An arginine on a loop of the target, a lipocalin-like domain-containing protein from Sordariomycetidae, sits where much of our binder converges. It pairs with an aspartate, hydrogen-bonds to the binder's backbone, and rests against a phenylalanine and a proline. Every structure and binding verdict here is a prediction drawn from a computed interface, not a measurement.

Here is the target: MVNITGIWNLVSFNIYVNGTSVRQPNGPNPLGKAVIMPQYISFHITTPESAVPLPNETRWRNGADHDIAEIARPFVSYCGRWTAAYLGEQLQLTTAIDVSLDPSWKQRPQRRNVSFVEENGRTYMLLMPVSSLAPTNPGEVSVLKWEKEIS

And here is our starting minibinder, 66 residues long: MDFKLTPEEIKEFFKLADELKKDPKYGKGFKKNIEIWSKEGDEEKIFIYLTSLLFDHLYGPPDNFA

Predicted structure:
């Protein structure tokens, strides 16, 4: 059994073309935490720019609509039950969503291709989309890079 | 999960499972995964795994990513 449990910190979110990063959807310094327990998984991703409190101790929910949108649009948050299994030689992580900021993610399981990199005593988990036939930019490879937190 | 399989999706589910069992590239791994989870009594993992494969087969992978 592949063991992906642990606490993971987001290092980067890059979109590559021919091995060169051409876009960073969450900027150069994304913020992210993944908590993976044997029976449950939780992911939280945002940007430093949107993780700034509103002025005058205004609670997030009491902000102006455009301020709320700037906080919410970059934010990805979901949790659920998971399994990791090989299909052929490709390890895939599948999550059945219980709660998600984007409600459309509950309509079906979410699947990611998974690979691991070991560098200088640190473990990285790379998450990539499963190939799609929907209209996308051909030749682009999206990679979320997660670093395992040392306990 | 907020979804249940329709009767047509259930029919396609069994068809897909039979095809995967026989697939020369994927069949061995597919059967091994089901065997492991069956021995553990973890029906939820079997359901999650199979429904994700079914939906990708029928509708293509989701275009959401993060």
């Amino acid at each position: 059994m592949v063991n992906i449990t642990g606490i993971w910190n987001l290092v980067s979110f890059n979109i590559y073309v021919n091995g060169t990063s051409v876009r960073q959807p969450n900027g150069p310094n994304p913020l992210g935490k993944a908590v993976i327990m044997p029976q449950y998984i939780s992911f939280h991703i945002t940007t430093p720019e949107s993780a700034v409190p509103l002025p005058n101790e205004t609670r997030w929910r009491n902000g102006a609509d455009h301020d709320i949108a700037e906080i919410a649009r970059p934010f990805v948050s979901y949790c659920g039950r998971w399994t990791a299994a090989y299909l052929g030689e490709q390890l895939q992580l599948t999550t059945a969503i219980d709660v998600s900021l984007d409600p459309s993610w509950k309509q079906r399981p979410q699947r990611r291709n998974v690979s691991f990199v070991e560098e200088n005593g640190r473990t990285y988990m790379l998450l990539m989309p499963v190939s799609s036939l929907a209209p996308t930019n051909p030749g682009e490879v999206s990679v979320l890079k997660w670093e395992k937190e040392i306990s | 999960m907020d979804f249940k399989l329709t009767p047509e999706e259930i029919k396609e589910f069994f068809k897909l499972a039979d095809e995967l069992k026989k697939d020369p590239k994927y069949g061995k791994g597919f059967k091994k995964n089901i065997e492991i989870w069956s021995k553990e009594g973890d029906e939820e993992k079997i359901f999650i795994y199979l429904t994700s494969l079914l939906f990708d087969h029928l509708y293509g992978p989701p275009d959401n990513f993060a």

That arginine is the target's Arg108. The binder's third helix runs from the target's strands toward it, the second helix lies by target residues Ala85 to Gly88, and both tails add contacts. We compare each mutant with the working design, meaning the best so far.

We begin with D2K, which reverses the charge of a tail aspartate that forms a salt bridge with the target's Lys106. Predicted binding under D2K is preserved. The model cannot place the lysine reliably, so we can infer only that the bridge seems dispensable. We keep Asp2.

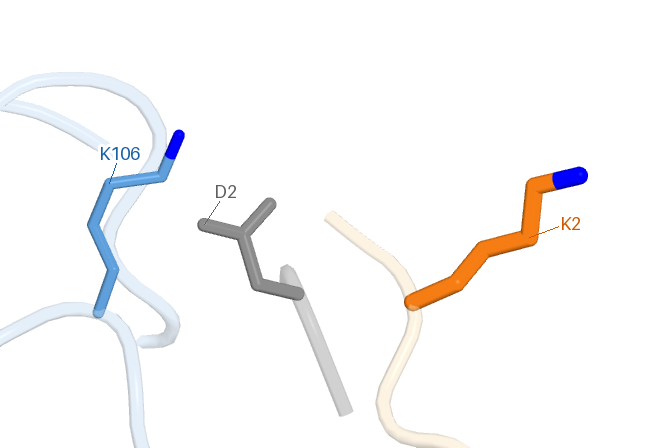
D2K is laid onto the earlier design's pose, with the old side chain gray, the new one orange and the target's Lys106 blue. Throughout, dashed lines are the polar contacts of just the one model drawn; a bond that most other predictions lack is treated as absent in the text.

S52G removes a third-helix side chain that rests on the target's Pro109. From what the model says, S52G likely enhances binding greatly, and it enters the working design. The glycine only grazes the target's Thr94, Pro109 and Arg111, while binder Ile48 gains contact with target Thr83 and binder Ala66 loses a hydrogen bond. Glycine usually destabilizes a helix, but here it may let the helix settle closer.

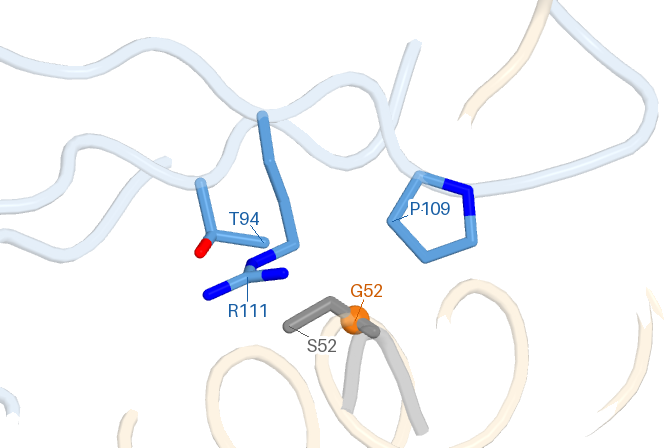
S52G is shown with target residues Thr94, Pro109 and Arg111.

E44Q neutralizes a third-helix glutamate that pairs with the target's Arg81. Computed binding by this mutant resembles that of the working design. Glutamine still touches the arginine without the salt bridge, suggesting that the charge adds little. Glu44 stays.

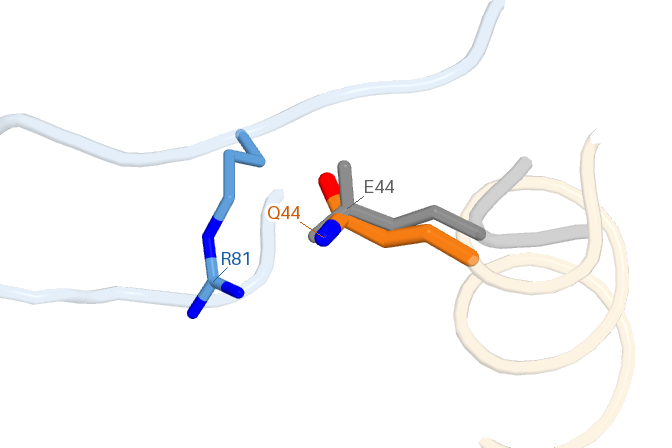
E44Q is shown beside the target's Arg81.

G29S adds a side chain in the second helix, where glycine has no consistent contact with the target. The predicted verdict is improved binding, so we carry it forward. The serine meets the target's Leu87 and hydrogen-bonds to the backbone of Gly88, plausibly fastening the helix to that edge of the site.

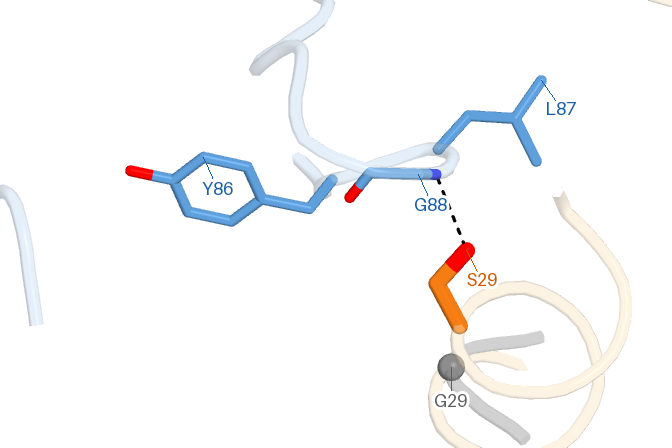
G29S appears with target residues Tyr86, Leu87 and Gly88.

Now D2S, E44T and I48P come together. In the current model, Asp2 has no stable partner, Glu44 pairs with target Arg81, and Ile48 lies against target Arg81, Thr94 and Ala96. This mutant is predicted to bind less tightly, and we set it aside. Ser2 stays unengaged, Thr44 touches Arg81 without a bridge, and Pro48 retains only Ala96. Proline is the natural suspect, since it disrupts helices, but no mutant isolates it.

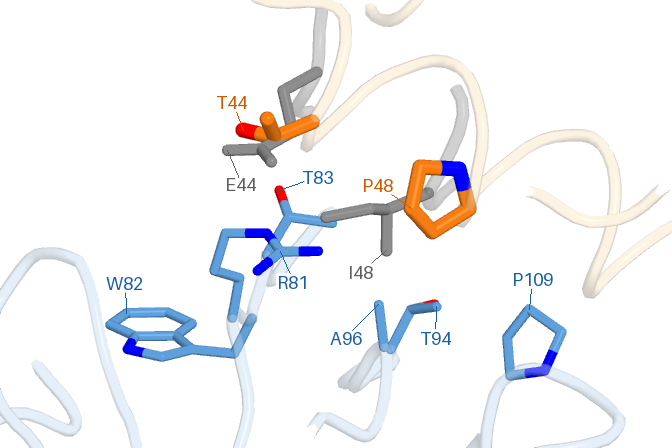
I48P and E44T are shown with target residues including Arg81, Thr94 and Ala96.

K45S shortens a third-helix lysine that leans on the target's Thr83. Modelled binding is preserved. Serine hardly reaches the threonine, so that contact appears to matter little, and the working design is unchanged.

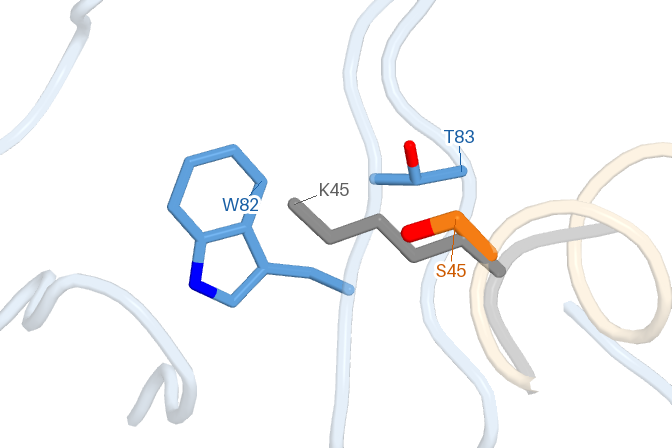
K45S appears with the target's Trp82 and Thr83.

S38A removes a hydroxyl from a second-helix position with no lasting target contact. From what the model says, it likely has no effect on binding. Alanine is just as uninvolved, which probably explains why. We keep Ser38.

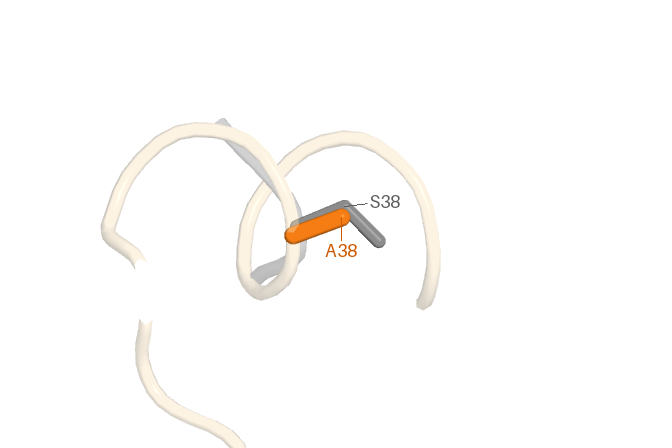
S38A is shown with no target residue near enough to draw.

Next, K45S is combined with L53I and P62S. The old lysine, leucine and proline touch the target's Thr83, Arg111 and Arg108, respectively. Predicted binding surpasses that of the working design, and all three substitutions go forward. Ser45 only brushes Thr83, Ile53 meets target Leu87, and Ser62, in the tail, keeps Arg108 while adding a hydrogen bond to target Gln110. Binder Ser29 and Tyr49 also gain contacts around the target's Tyr86. Since K45S alone was neutral, the other substitutions are likelier contributors, though we cannot divide the credit.

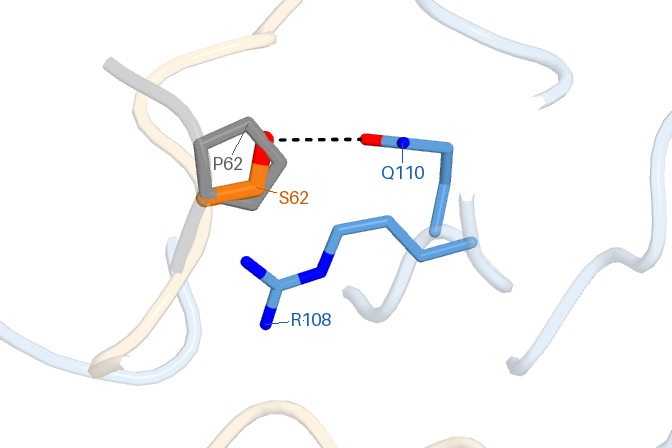
P62S is shown with the target's Arg108 and Gln110.

S29G removes the serine that now touches the target's Tyr86 and hydrogen-bonds to its Gly88 backbone. The computed verdict is worsened binding, so Ser29 stays. Glycine loses both interactions. Seeing the effect in both directions strengthens the inference that this small polar side chain anchors the second helix.

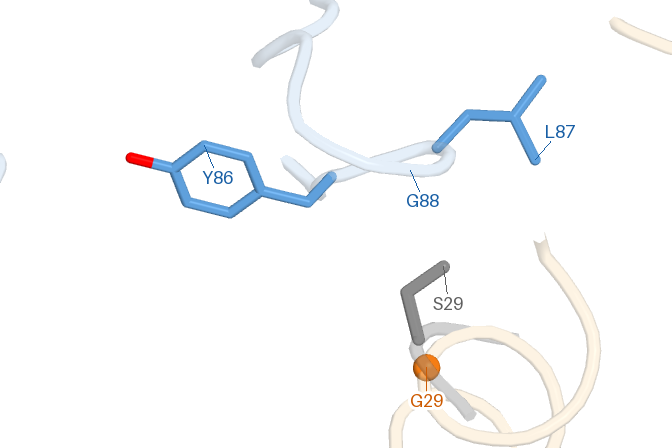
S29G appears with target residues Tyr86, Leu87 and Gly88.

W37F shrinks a second-helix tryptophan that spans the target's Met1, Thr83 and Ala85. Taken alone, the substitution is expected to make binding far less tight, and we retain Trp37. Phenylalanine reaches only the methionine. Being aromatic is apparently not enough, and the larger indole seems necessary to cover the strand.

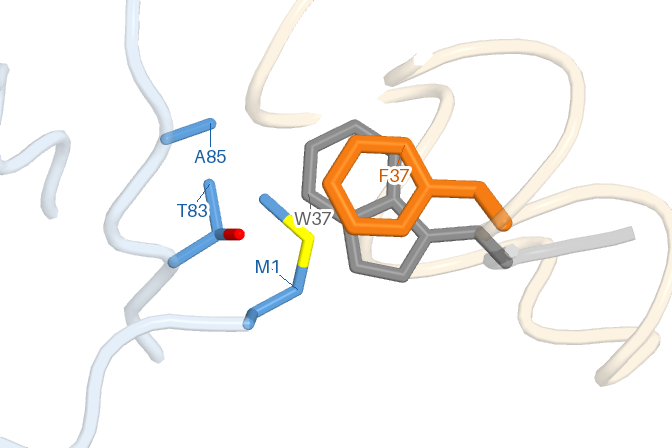
W37F is shown with target residues Met1, Thr83 and Ala85.

Next door, I36F enlarges an isoleucine that contacts the target's Met1. Predicted binding is preserved. The ring touches the same methionine and finds no new partner, so either hydrophobic residue seems to serve. Ile36 remains.

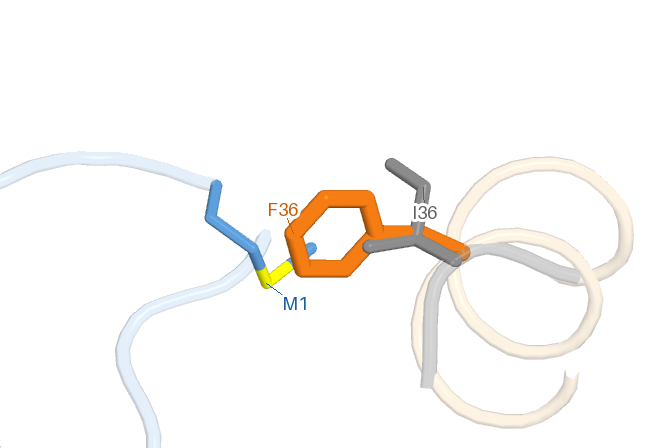
I36F appears beside the target's Met1.

D2L puts a hydrophobic residue in place of the tail aspartate, which in this working design again pairs with target Lys106. The model says it likely leaves binding about the same, and we keep Asp2. Leucine lies against the target's Arg81 and Ala96, while the binder's own Met1 loses Ala96. This looks like an even trade of contacts.

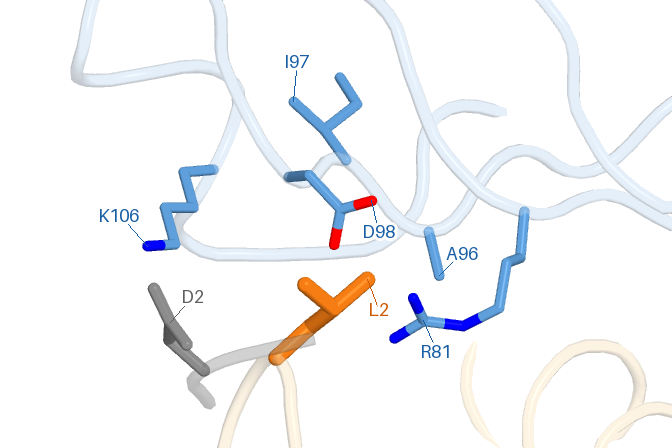
D2L is shown with target residues including Arg81, Ala96 and Lys106.

S62G strips away the side chain that touches target Arg108 and hydrogen-bonds to target Gln110. Computed binding trails that of the working design, so Ser62 stays. Glycine scarcely contacts either partner, binder Phe55 loses its backbone hydrogen bond to Arg108, and binder Asp63 meets target Trp105 but comes near the like-charged target Asp102. The lost bonds and a more flexible tail could both contribute.

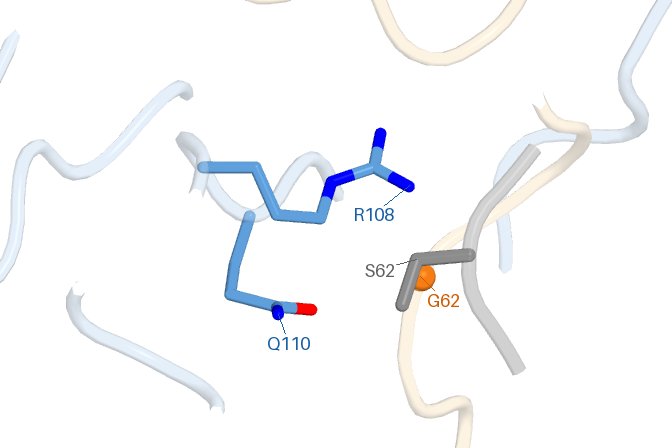
S62G appears with the target's Arg108 and Gln110.

G52Y introduces a large ring where glycine skims the target's Thr94, Pro109 and Arg111. The predicted verdict is much worse binding, and we keep glycine. Tyrosine does press against Pro109 and Arg111, and some new hydrogen bonds form elsewhere, but binder Tyr26, Ser29 and Tyr49 lose contacts along target Ala85 to Gly88. The ring probably props the binder out of position.

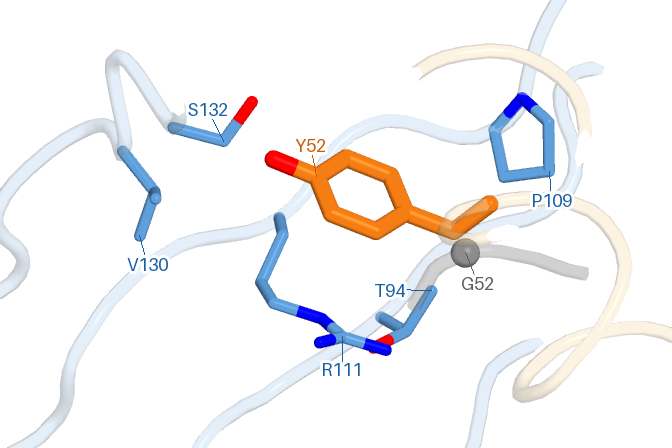
G52Y is shown with target residues including Thr94, Pro109 and Arg111.

I53A trims the isoleucine that rests against the target's Leu87. By the model's prediction, this mutant may well bind less tightly, so Ile53 stays. Alanine loses Leu87 and merely brushes target Arg111, while binder Ser29, Trp37 and Glu44 give up some packing, despite gains elsewhere. Hydrophobic bulk here seems to help seat both helices.

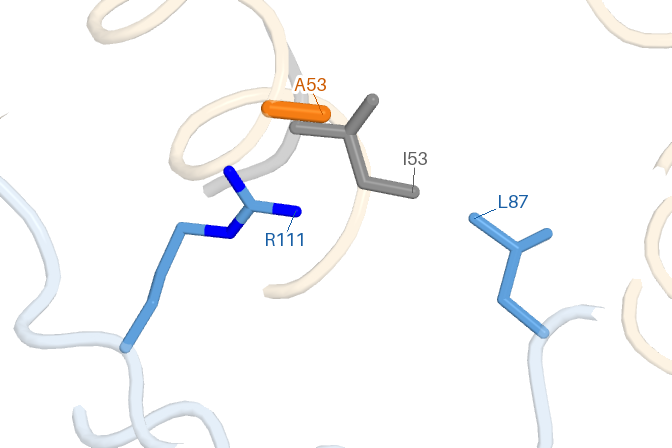
I53A appears with the target's Leu87 and Arg111.

G52E places a negative charge where glycine lightly touches target Thr94, Pro109 and Arg111. Modelled binding is severely impaired, and Gly52 stays. Yet the glutamate contacts all of those residues and forms salt bridges with the target's Arg108 and Arg111. Meanwhile, binder Ile48 loses target Arg81 and Thr83, and binder Ser29 loses target Tyr86. Serine, tyrosine and glutamate all fare far worse than glycine, suggesting that close approach matters more here than complementary chemistry.

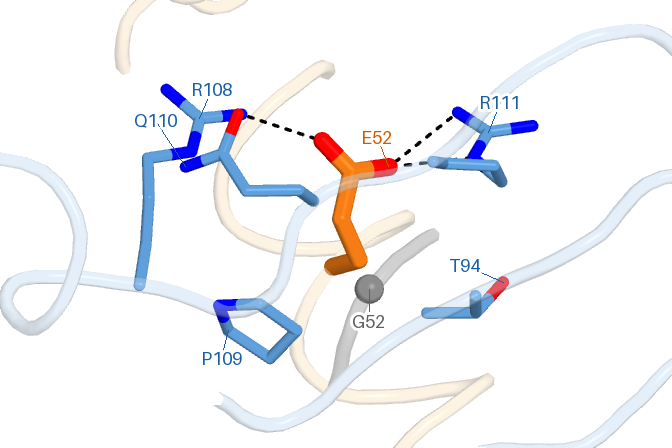
G52E is shown with target residues including Arg108, Pro109 and Arg111.

F55R replaces a third-helix phenylalanine that lies against target Arg108 and hydrogen-bonds to it through the backbone. From what the model says, F55R likely diminishes binding, so we keep Phe55. The new arginine preserves those interactions and adds a hydrogen bond to the backbone of target Gln107, but binder Ile53 and Asp56 lose packing against target Leu87 and Arg111. A positive charge may be unwelcome on this already positive patch.

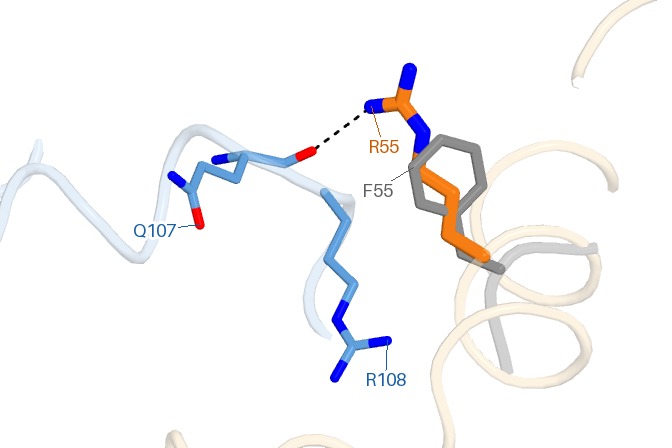
F55R appears with the target's Gln107 and Arg108.

The best design overall therefore carries G29S, K45S, S52G, L53I and P62S. It is predicted to bind far better than the start, and its interface is modelled with confidence.

Here is its sequence: MDFKLTPEEIKEFFKLADELKKDPKYGKSFKKNIEIWSKEGDEESIFIYLTGILFDHLYGPSDNFA

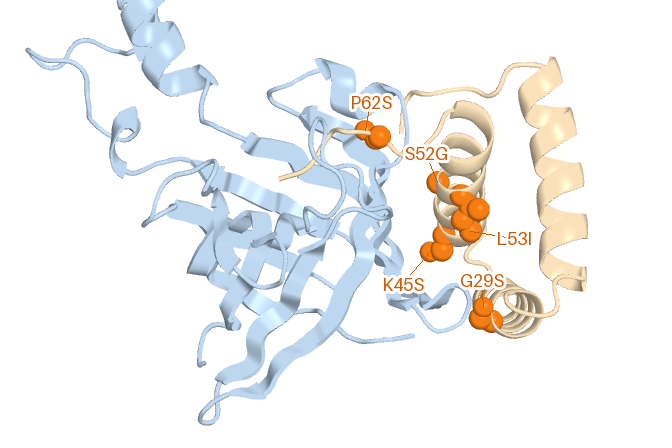
The whole final complex shows the target in pale blue and the binder in pale orange, with side chains that differ from the start as orange spheres.

So what does this target want from a binder? Most strongly, the predictions favor glycine at position 52, facing the target's Pro109, and a broad tryptophan at 37, covering its Met1, Thr83 and Ala85. They also favor a hydrophobic isoleucine at 53 against target Leu87, phenylalanine over arginine at 55, and small hydrogen-bonding serines at 29 and 62, reaching target Gly88 and Gln110. Binder Asp56 pairs with target Arg108 and Arg111, and binder Phe65 sits in a largely hydrophobic patch including target Phe13, Leu127 and Leu144, though neither is tested by substitution.

Binder positions 2, 36, 38, 44 and 45 tolerate the single substitutions tried. The predictions argue against trimming the anchoring side chains, adding positive charge beside target Arg108, and probably putting proline within the third helix. Above all, they favor leaving position 52 without a side chain, however attractive the contacts one could make there.